# Editing a minibinder against a Neisseria DUF4156 protein

How does a small helical binder grip a surface where positive charges sit among nonpolar patches? That is the problem posed by this site on the DUF4156 domain-containing protein from Neisseria. Charged groups are costly to bury without partners, while nonpolar groups need a close fit.

Target: MKYTLLTITGAFFLLSACSSHTYIKTGKPEDIAQIKHICIIPNSKSTPATYHQNLAASLSAKGISSETVTLGDSRLYTPECKYNLRYHSTGNTKQIKKIAVLIRTPQYEVRRVKYTIKNSNDTIDQQTDAVVNLLLAH

Starting binder, 63 residues: MSDEELKEELFEEVRRPFNLIIDEVYEKTGGFDSDDDDMYRLAQAIYDEQEKLLRRIERIFSQ

The two are predicted to dock like this:
Amino acid sequence: MKYTLLTITGAFFLLSACSSHTYIKTGKPEDIAQIKHICIIPNSKSTPATYHQNLAASLSAKGISSETVTLGDSRLYTPECKYNLRYHSTGNTKQIKKIAVLIRTPQYEVRRVKYTIKNSNDTIDQQTDAVVNLLLAH
Amino acid sequence: MSDEELKEELFEEVRRPFNLIIDEVYEKTGGFDSDDDDMYRLAQAIYDEQEKLLRRIERIFSQ
């Protein structure tokens, strides 16, 4: 009897479901597995103003410690902050609309991700986890 | 000071100004949100110049 009709119908729904735009540029992917600590540089132009806390929480959930470091701090060019993260976000405390993130070292970029979020019921934490997963994929 | 210690000191003196410039590029242009290709090309050019200078220092010490 008939599972064939359901299979065809399911395929049509999946093709029409989502329109998010993801941009990923990877400079040196072999570093990603070695990241244990990230120095986050807060961005005062980003919304919500507390977004660095969402990033830190998502990183912590993946076993990566982080700390906040002010732009221009000499620690950014030392081994303690070998991996620094900068970001630009637009949104509010409930949801992000756009996020760009970059991890770099003094000598090279590791990865950058730009993610535009459309038609999402996800919370800001779920959106942040999705972005961090793309940033840390290896 | 040993040659290795001098080389490392020169590496640090090269890295510092290049990375201050890279940081300013990202800050002045609003980061990497506006035009990723232009920002990527500029940052890569600055990283490339840093690498060239570090390699020249290494060659001097390898004689």

Nothing here has been tested at the bench: all structures and effects on binding are computed. Each step edits the current lead, the best design so far, beginning with the starting binder.

## Step 1: Glu12Met and Tyr47Glu

The binder's Glu12, in helix 1, has no steady target contact. Its Tyr47, in helix 2, hydrogen-bonds to target Arg104 and the Thr105 backbone and lies against Pro106, Gln107 and Tyr108. Taken together, the edits appear to strongly disfavor predicted binding. No reliable bound structure emerges. Losing the ring is a plausible cause, though neither edit is isolated.

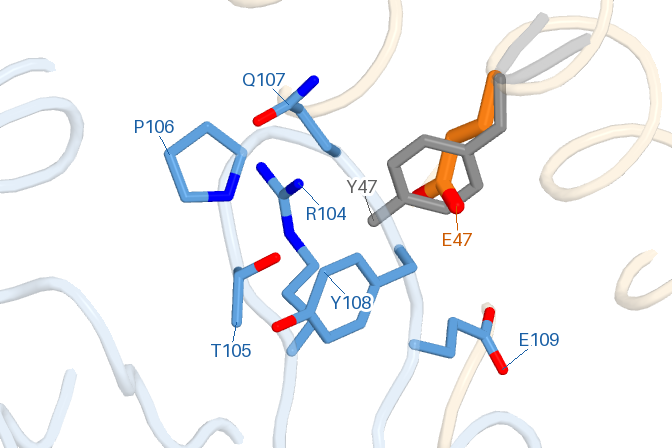
Tyr47Glu overlaid on the earlier pose near target Arg104 and Pro106, with the old side chain gray, the new orange and target residues blue. Dashes in these pictures mark polar contacts in a single prediction; only those that persist from model to model count as bonds in the text.

## Step 2: Asp23Ala

Binder Asp23, in helix 1, forms salt bridges with target Arg86 and Arg104, touches Leu71 and Tyr77, and hydrogen-bonds to Tyr77. On this prediction, alanine would make binding much weaker. The binder cannot be placed reliably, probably because a methyl group cannot pair with the arginines.

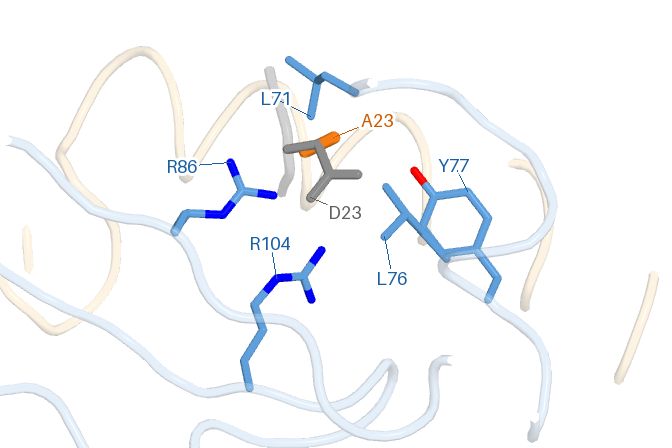
Asp23Ala overlaid on the earlier pose near target Arg86 and Arg104.

## Step 3: Tyr26His and Asp37Ile

Binder Tyr26, in helix 1, rests on target Leu102 and Arg104 and hydrogen-bonds to Glu109; binder Asp37, in helix 2, has no steady partner. Predicted binding under these edits is impaired. Neither new residue keeps hold of the target, and histidine may be too short to replace tyrosine.

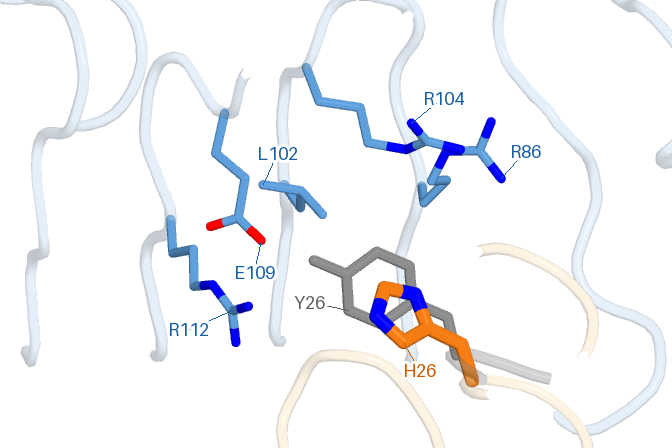
Tyr26His with target Leu102, Arg104 and Glu109.

## Step 4: Asp23Glu

This edit lengthens the acid bridging target Arg86 and Arg104. The mutant's predicted binding is greatly diminished, and its placement is uncertain. Since the charge is unchanged, this lead seems sensitive to where the carboxylate sits.

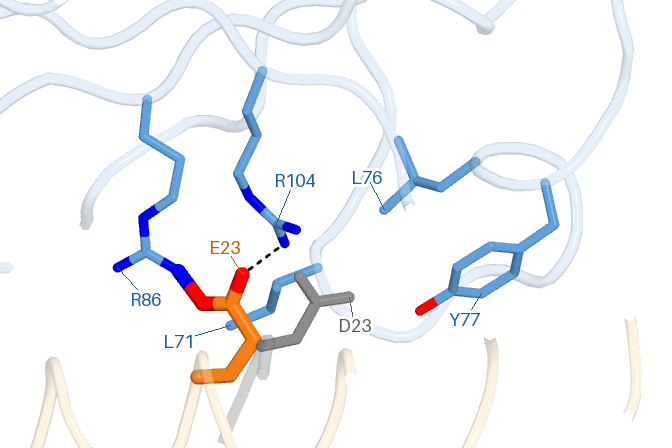
Asp23Glu with target Tyr77, Arg86 and Arg104.

## Step 5: Asp23Glu and Tyr47Pro

Both original residues engage target Arg104. Together, the edits appear to strongly disfavor modelled binding. No dependable complex results. Glutamate alone suffices for that, and proline may also distort helix 2.

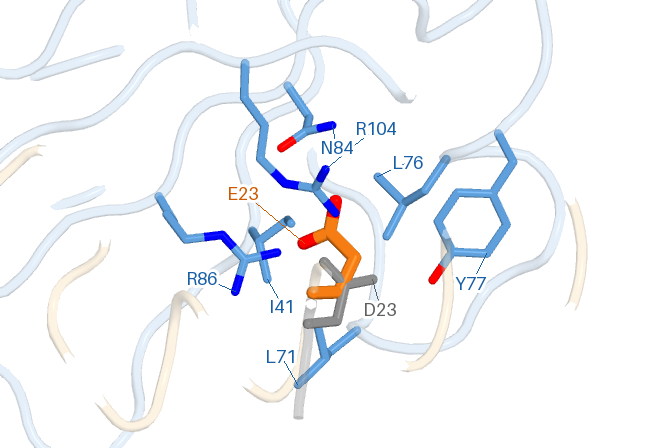
Asp23Glu overlaid on the earlier pose near target Leu71, Arg86 and Arg104.

## Step 6: Ile22Arg and Tyr26Arg

Binder Ile22 and Tyr26, a turn apart in helix 1, both lean on target Arg104. On this prediction, the pair would make binding far weaker. The binding geometry is unresolved, perhaps because the added positive charges repel the target's arginines.

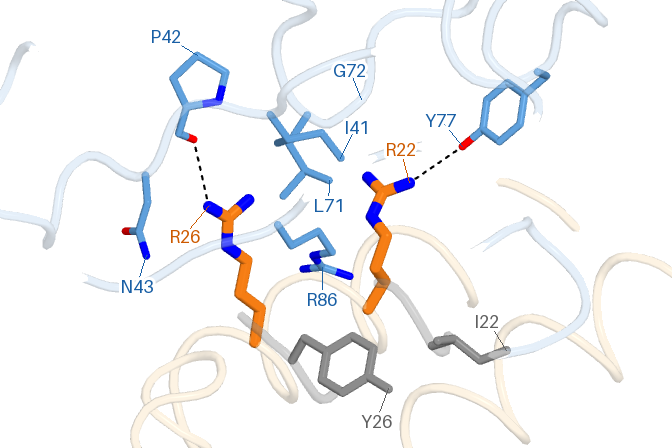
Ile22Arg and Tyr26Arg with target Leu71, Tyr77 and Arg86.

## Step 7: Ile22Asp

An acid replaces the isoleucine lying against target Arg104. Computed binding under this edit is severely impaired, with no trustworthy pose. Opposite charge is apparently not enough: this position may need nonpolar contact with the arginine.

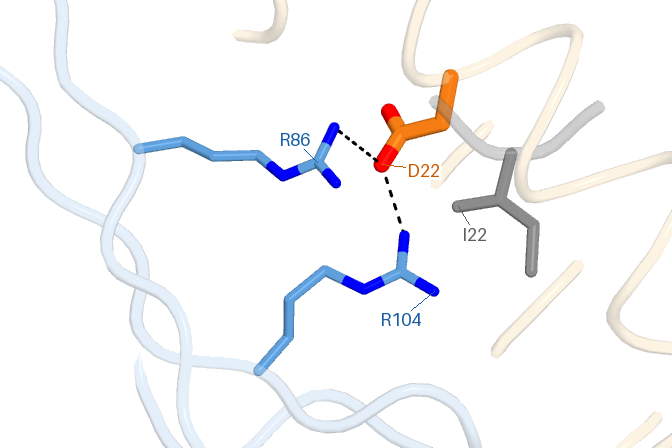
Ile22Asp with target Arg86 and Arg104.

## Step 8: Asp23Phe and Phe32Leu

Binder Asp23 pairs with the target arginines, while Phe32, in the binder's loop, covers target Arg86, Tyr87, Ala100, Val101 and Leu102. The mutant's predicted binding is sharply diminished, and no clear arrangement emerges. Losing the acid could explain this, leaving leucine's effect unknown.

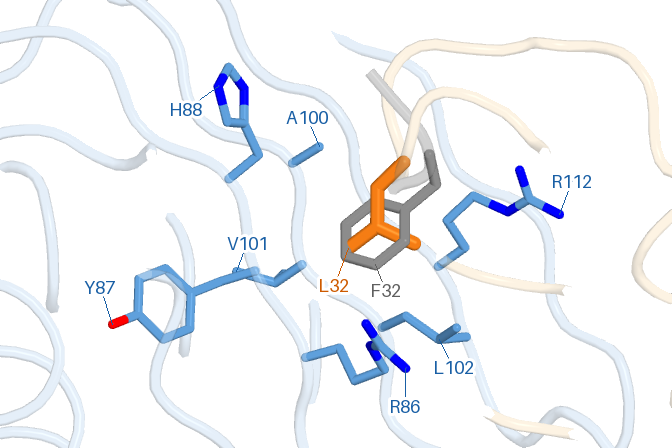
Phe32Leu with target Arg86, Tyr87 and Leu102.

## Step 9: Asp37Ile

Binder Asp37 makes no lasting target contact. Taken on its own, Asp37Ile appears binding-neutral in the prediction and is not kept. Isoleucine also finds no partner, although the neighboring loop gains contacts. This points to Tyr26His as the liability in step 3.

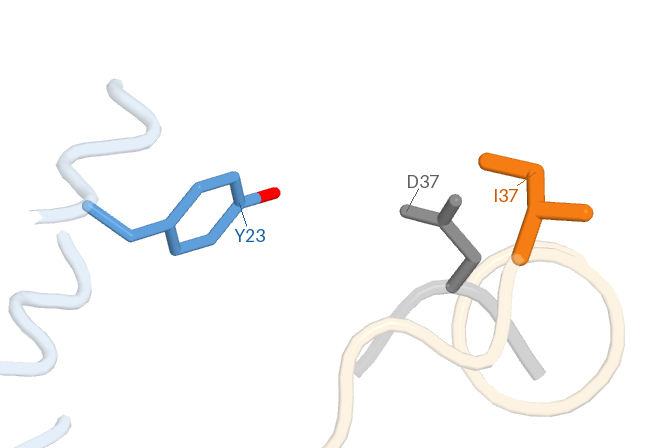
Asp37Ile with target Tyr23.

## Step 10: Asp23Ile and Gln50Trp

Binder Asp23 bridges the target arginines; Gln50, in helix 2, hydrogen-bonds to the target's Pro106 backbone. On this prediction, the edits would make binding much weaker. The complex is ill-defined. The missing carboxylate is again a likely cause, so tryptophan cannot be judged.

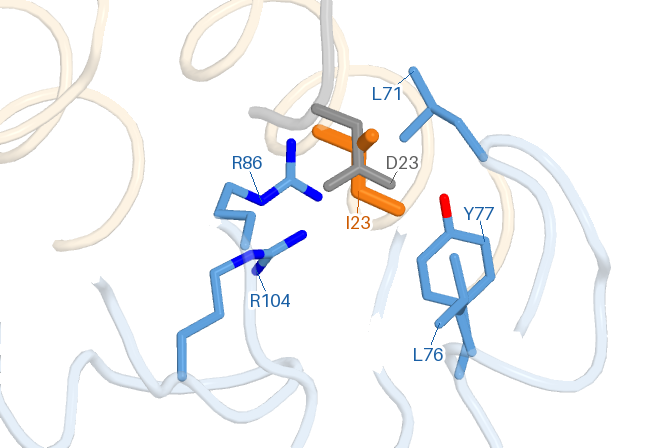
Asp23Ile overlaid on the earlier pose near target Arg86 and Arg104.

## Step 11: Ser34Asn and Tyr47Lys

Ser34, in the binder's loop, grazes target Lys114, and binder Tyr47 covers target Pro106 through Tyr108. Predicted binding under these edits is greatly impaired. No reliable placement is found; flexible, positive lysine may substitute poorly for a ring beside target Arg104.

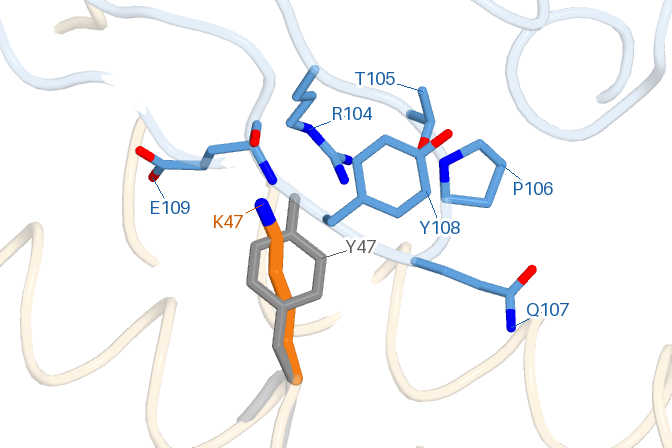
Tyr47Lys overlaid on the earlier pose near target Arg104 and Tyr108.

## Step 12: Asn19Ala and Tyr47Met

Binder Asn19, in helix 1, touches target Tyr77 and Pro106 and hydrogen-bonds to Arg104 and the Pro106 backbone. Binder Tyr47 engages the same arginine and proline. The mutant's modelled binding is steeply diminished. Its pose is uncertain, possibly because neither replacement can supply the original hydrogen bonds.

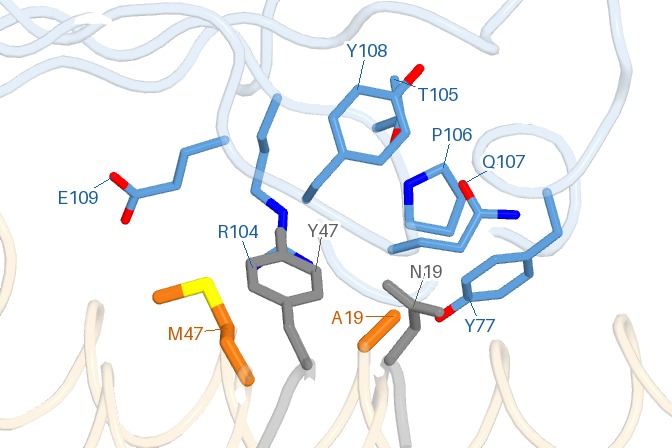
Asn19Ala and Tyr47Met with target Tyr77, Arg104 and Pro106.

## Step 13: Asn19Phe and Ile22Trp

Aromatic side chains replace two binder residues that contact target Arg104. Taken together, they appear to strongly disfavor predicted binding. No convincing complex forms, and crowding around the arginine is one possible reason.

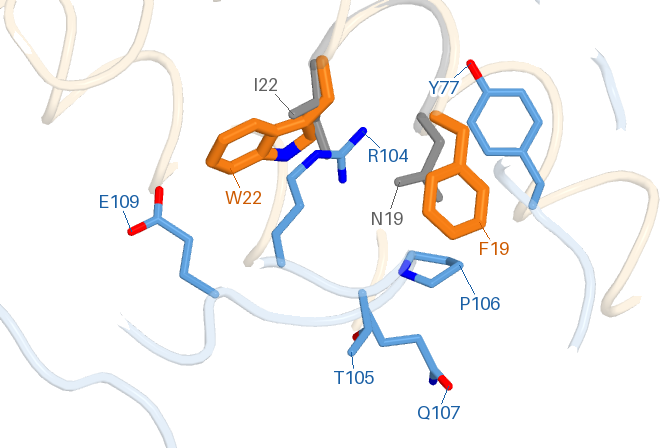
Asn19Phe and Ile22Trp overlaid on the earlier pose near target Tyr77 and Arg104.

## Step 14: Asn19Phe and Ala43Ile

Binder Asn19 hydrogen-bonds to target Arg104 and Pro106, while Ala43, in helix 2, has no steady contact. On this prediction, the pair would leave binding about the same, so the current lead stays.

Phe19 nestles against target Leu76, Tyr77, Asn84, Arg104 and Pro106, and binder Ile43 brushes target Glu109 and Arg112. Packing may offset the lost hydrogen bonds. Ile22Trp becomes the likelier culprit in step 13.

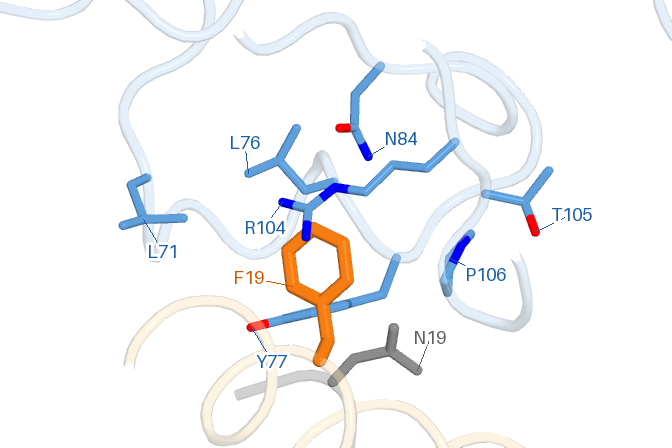
Asn19Phe with target Leu76, Tyr77 and Pro106.

## Step 15: Tyr47Arg

This edit changes only the tyrosine lying along target Arg104 through Tyr108. Predicted binding under Tyr47Arg is severely impaired, with no dependable pose. Arginine is also large and donates hydrogen bonds, so the ring's shape or neutrality probably matters.

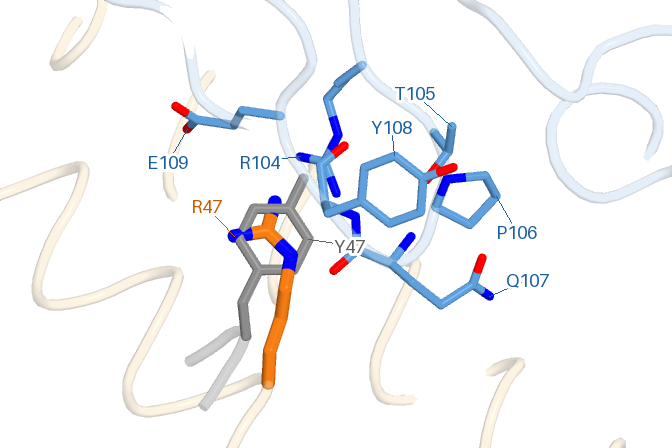
Tyr47Arg with target Arg104, Pro106 and Tyr108.

## Step 16: Glu12Ile

Binder Glu12 has no steady partner on the target. The mutant's predicted binding is enhanced, and it becomes the current lead.

Ile12 settles against target Ser74, Tyr77 and Thr78, while binder Arg16 gains a hydrogen bond to the target's Gly72 backbone. Extending nonpolar packing along helix 1 seems to outweigh losses elsewhere, including the hydrogen bond from binder Asp23 to target Tyr77.

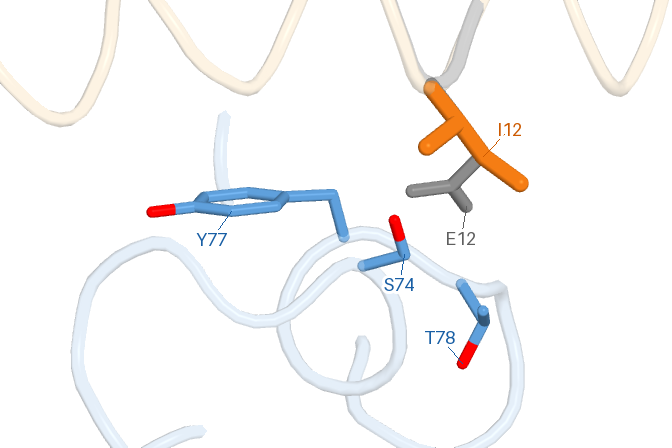
Glu12Ile with target Ser74, Tyr77 and Thr78, the earlier binder overlaid on the variant's pose.

## Step 17: Ile12Thr and Asp35Tyr

Binder Ile12 covers target Ser74, Tyr77 and Thr78; Asp35, in the binder's loop, only skims target Tyr23 and Lys114. Together, the edits appear to strongly disfavor computed binding. Thr12 retains only target Tyr77, binder Tyr35 meets target Tyr23, and binder Arg16 loses target Gly72 and Ser74. Smaller, polar threonine may cover the patch poorly, but the loop edit could contribute.

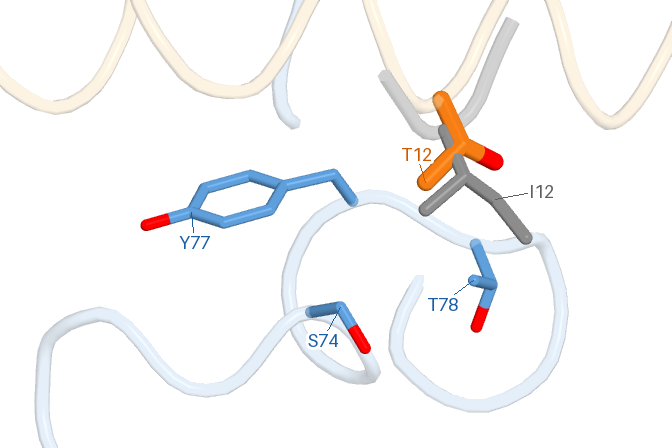
Ile12Thr with target Ser74, Tyr77 and Thr78.

## Step 18: Asp23Glu and Asp35Trp

In the current lead, Asp23 still bridges target Arg86 and Arg104, and binder Asp35 lightly touches target Tyr23 and Lys114. On this prediction, the edits would make binding weaker. Here Glu23 keeps both salt bridges and Trp35 reaches target Arg112, but binder Ile12 and Arg16 lose contacts. Accommodating the longer acid may displace helix 1, although tryptophan's share is unknown.

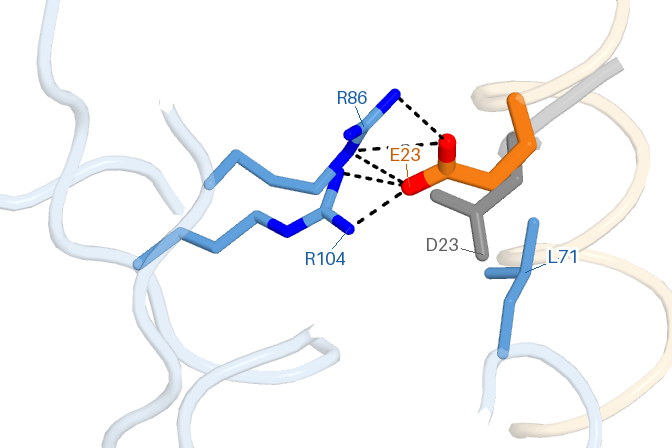
Asp23Glu with target Leu71, Arg86 and Arg104.

## Step 19: Arg15Tyr and Gln50Leu

Binder Arg15, in helix 1, touches target Tyr77 and Pro106 and hydrogen-bonds to the Tyr77 backbone; binder Gln50 bonds to the target's Pro106 backbone. Predicted binding under these edits is improved, and both are kept.

The binder shifts. Tyr15 lies against target Tyr77, Pro106 and Gln107, hydrogen-bonding to the last, and binder Phe11 joins the same patch. Leu50 makes no steady contact. Aromatic packing may drive the gain, but releasing the glutamine's hydrogen bond might also permit the shift.

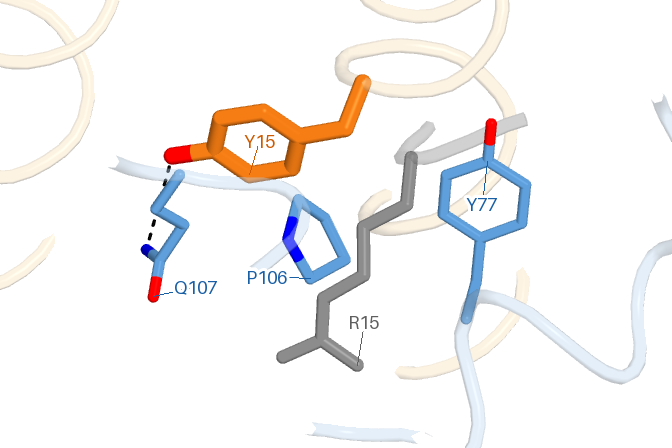
Arg15Tyr with target Tyr77, Pro106 and Gln107.

## The design with Glu12Ile, Arg15Tyr and Gln50Leu

The best design overall is: MSDEELKEELFIEVYRPFNLIIDEVYEKTGGFDSDDDDMYRLAQAIYDELEKLLRRIERIFSQ

It is predicted to bind far better than the start, with a confidently modelled interface.

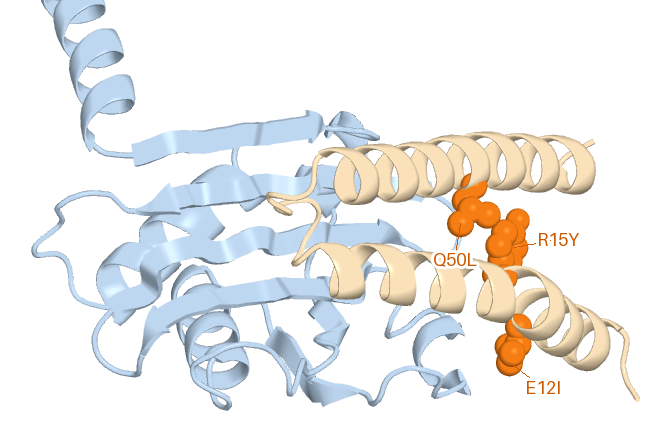
The final complex, with the target pale blue, the binder pale orange and the changed side chains as orange spheres.

## What this target wants from a binder

The predictions favor nonpolar and aromatic coverage of target Tyr77, Pro106 and Gln107, supplied between them by binder Phe11, Ile12 and Tyr15. Nearby, binder position 19 accepts asparagine or, at least alongside Ala43Ile, phenylalanine.

At the center, they favor a short acid at binder position 23 facing target Arg86, and isoleucine at position 22 against target Arg104. They also favor keeping binder Tyr26 and Tyr47. In the final pose, the former covers target Leu102 and bonds to the Ala100 and Val101 backbones, while the latter bonds to target Arg104 and Glu109. Binder Glu27, Asp33 and Glu51 pair with target Lys45, Lys98 and Arg104 respectively, though no edit tests them.

The predictions argue against removing or lengthening the acid at position 23, putting charge or great bulk at 22, or replacing the tyrosines at 26 and 47. Matching the target's charge appears useful only when the side chain also fits.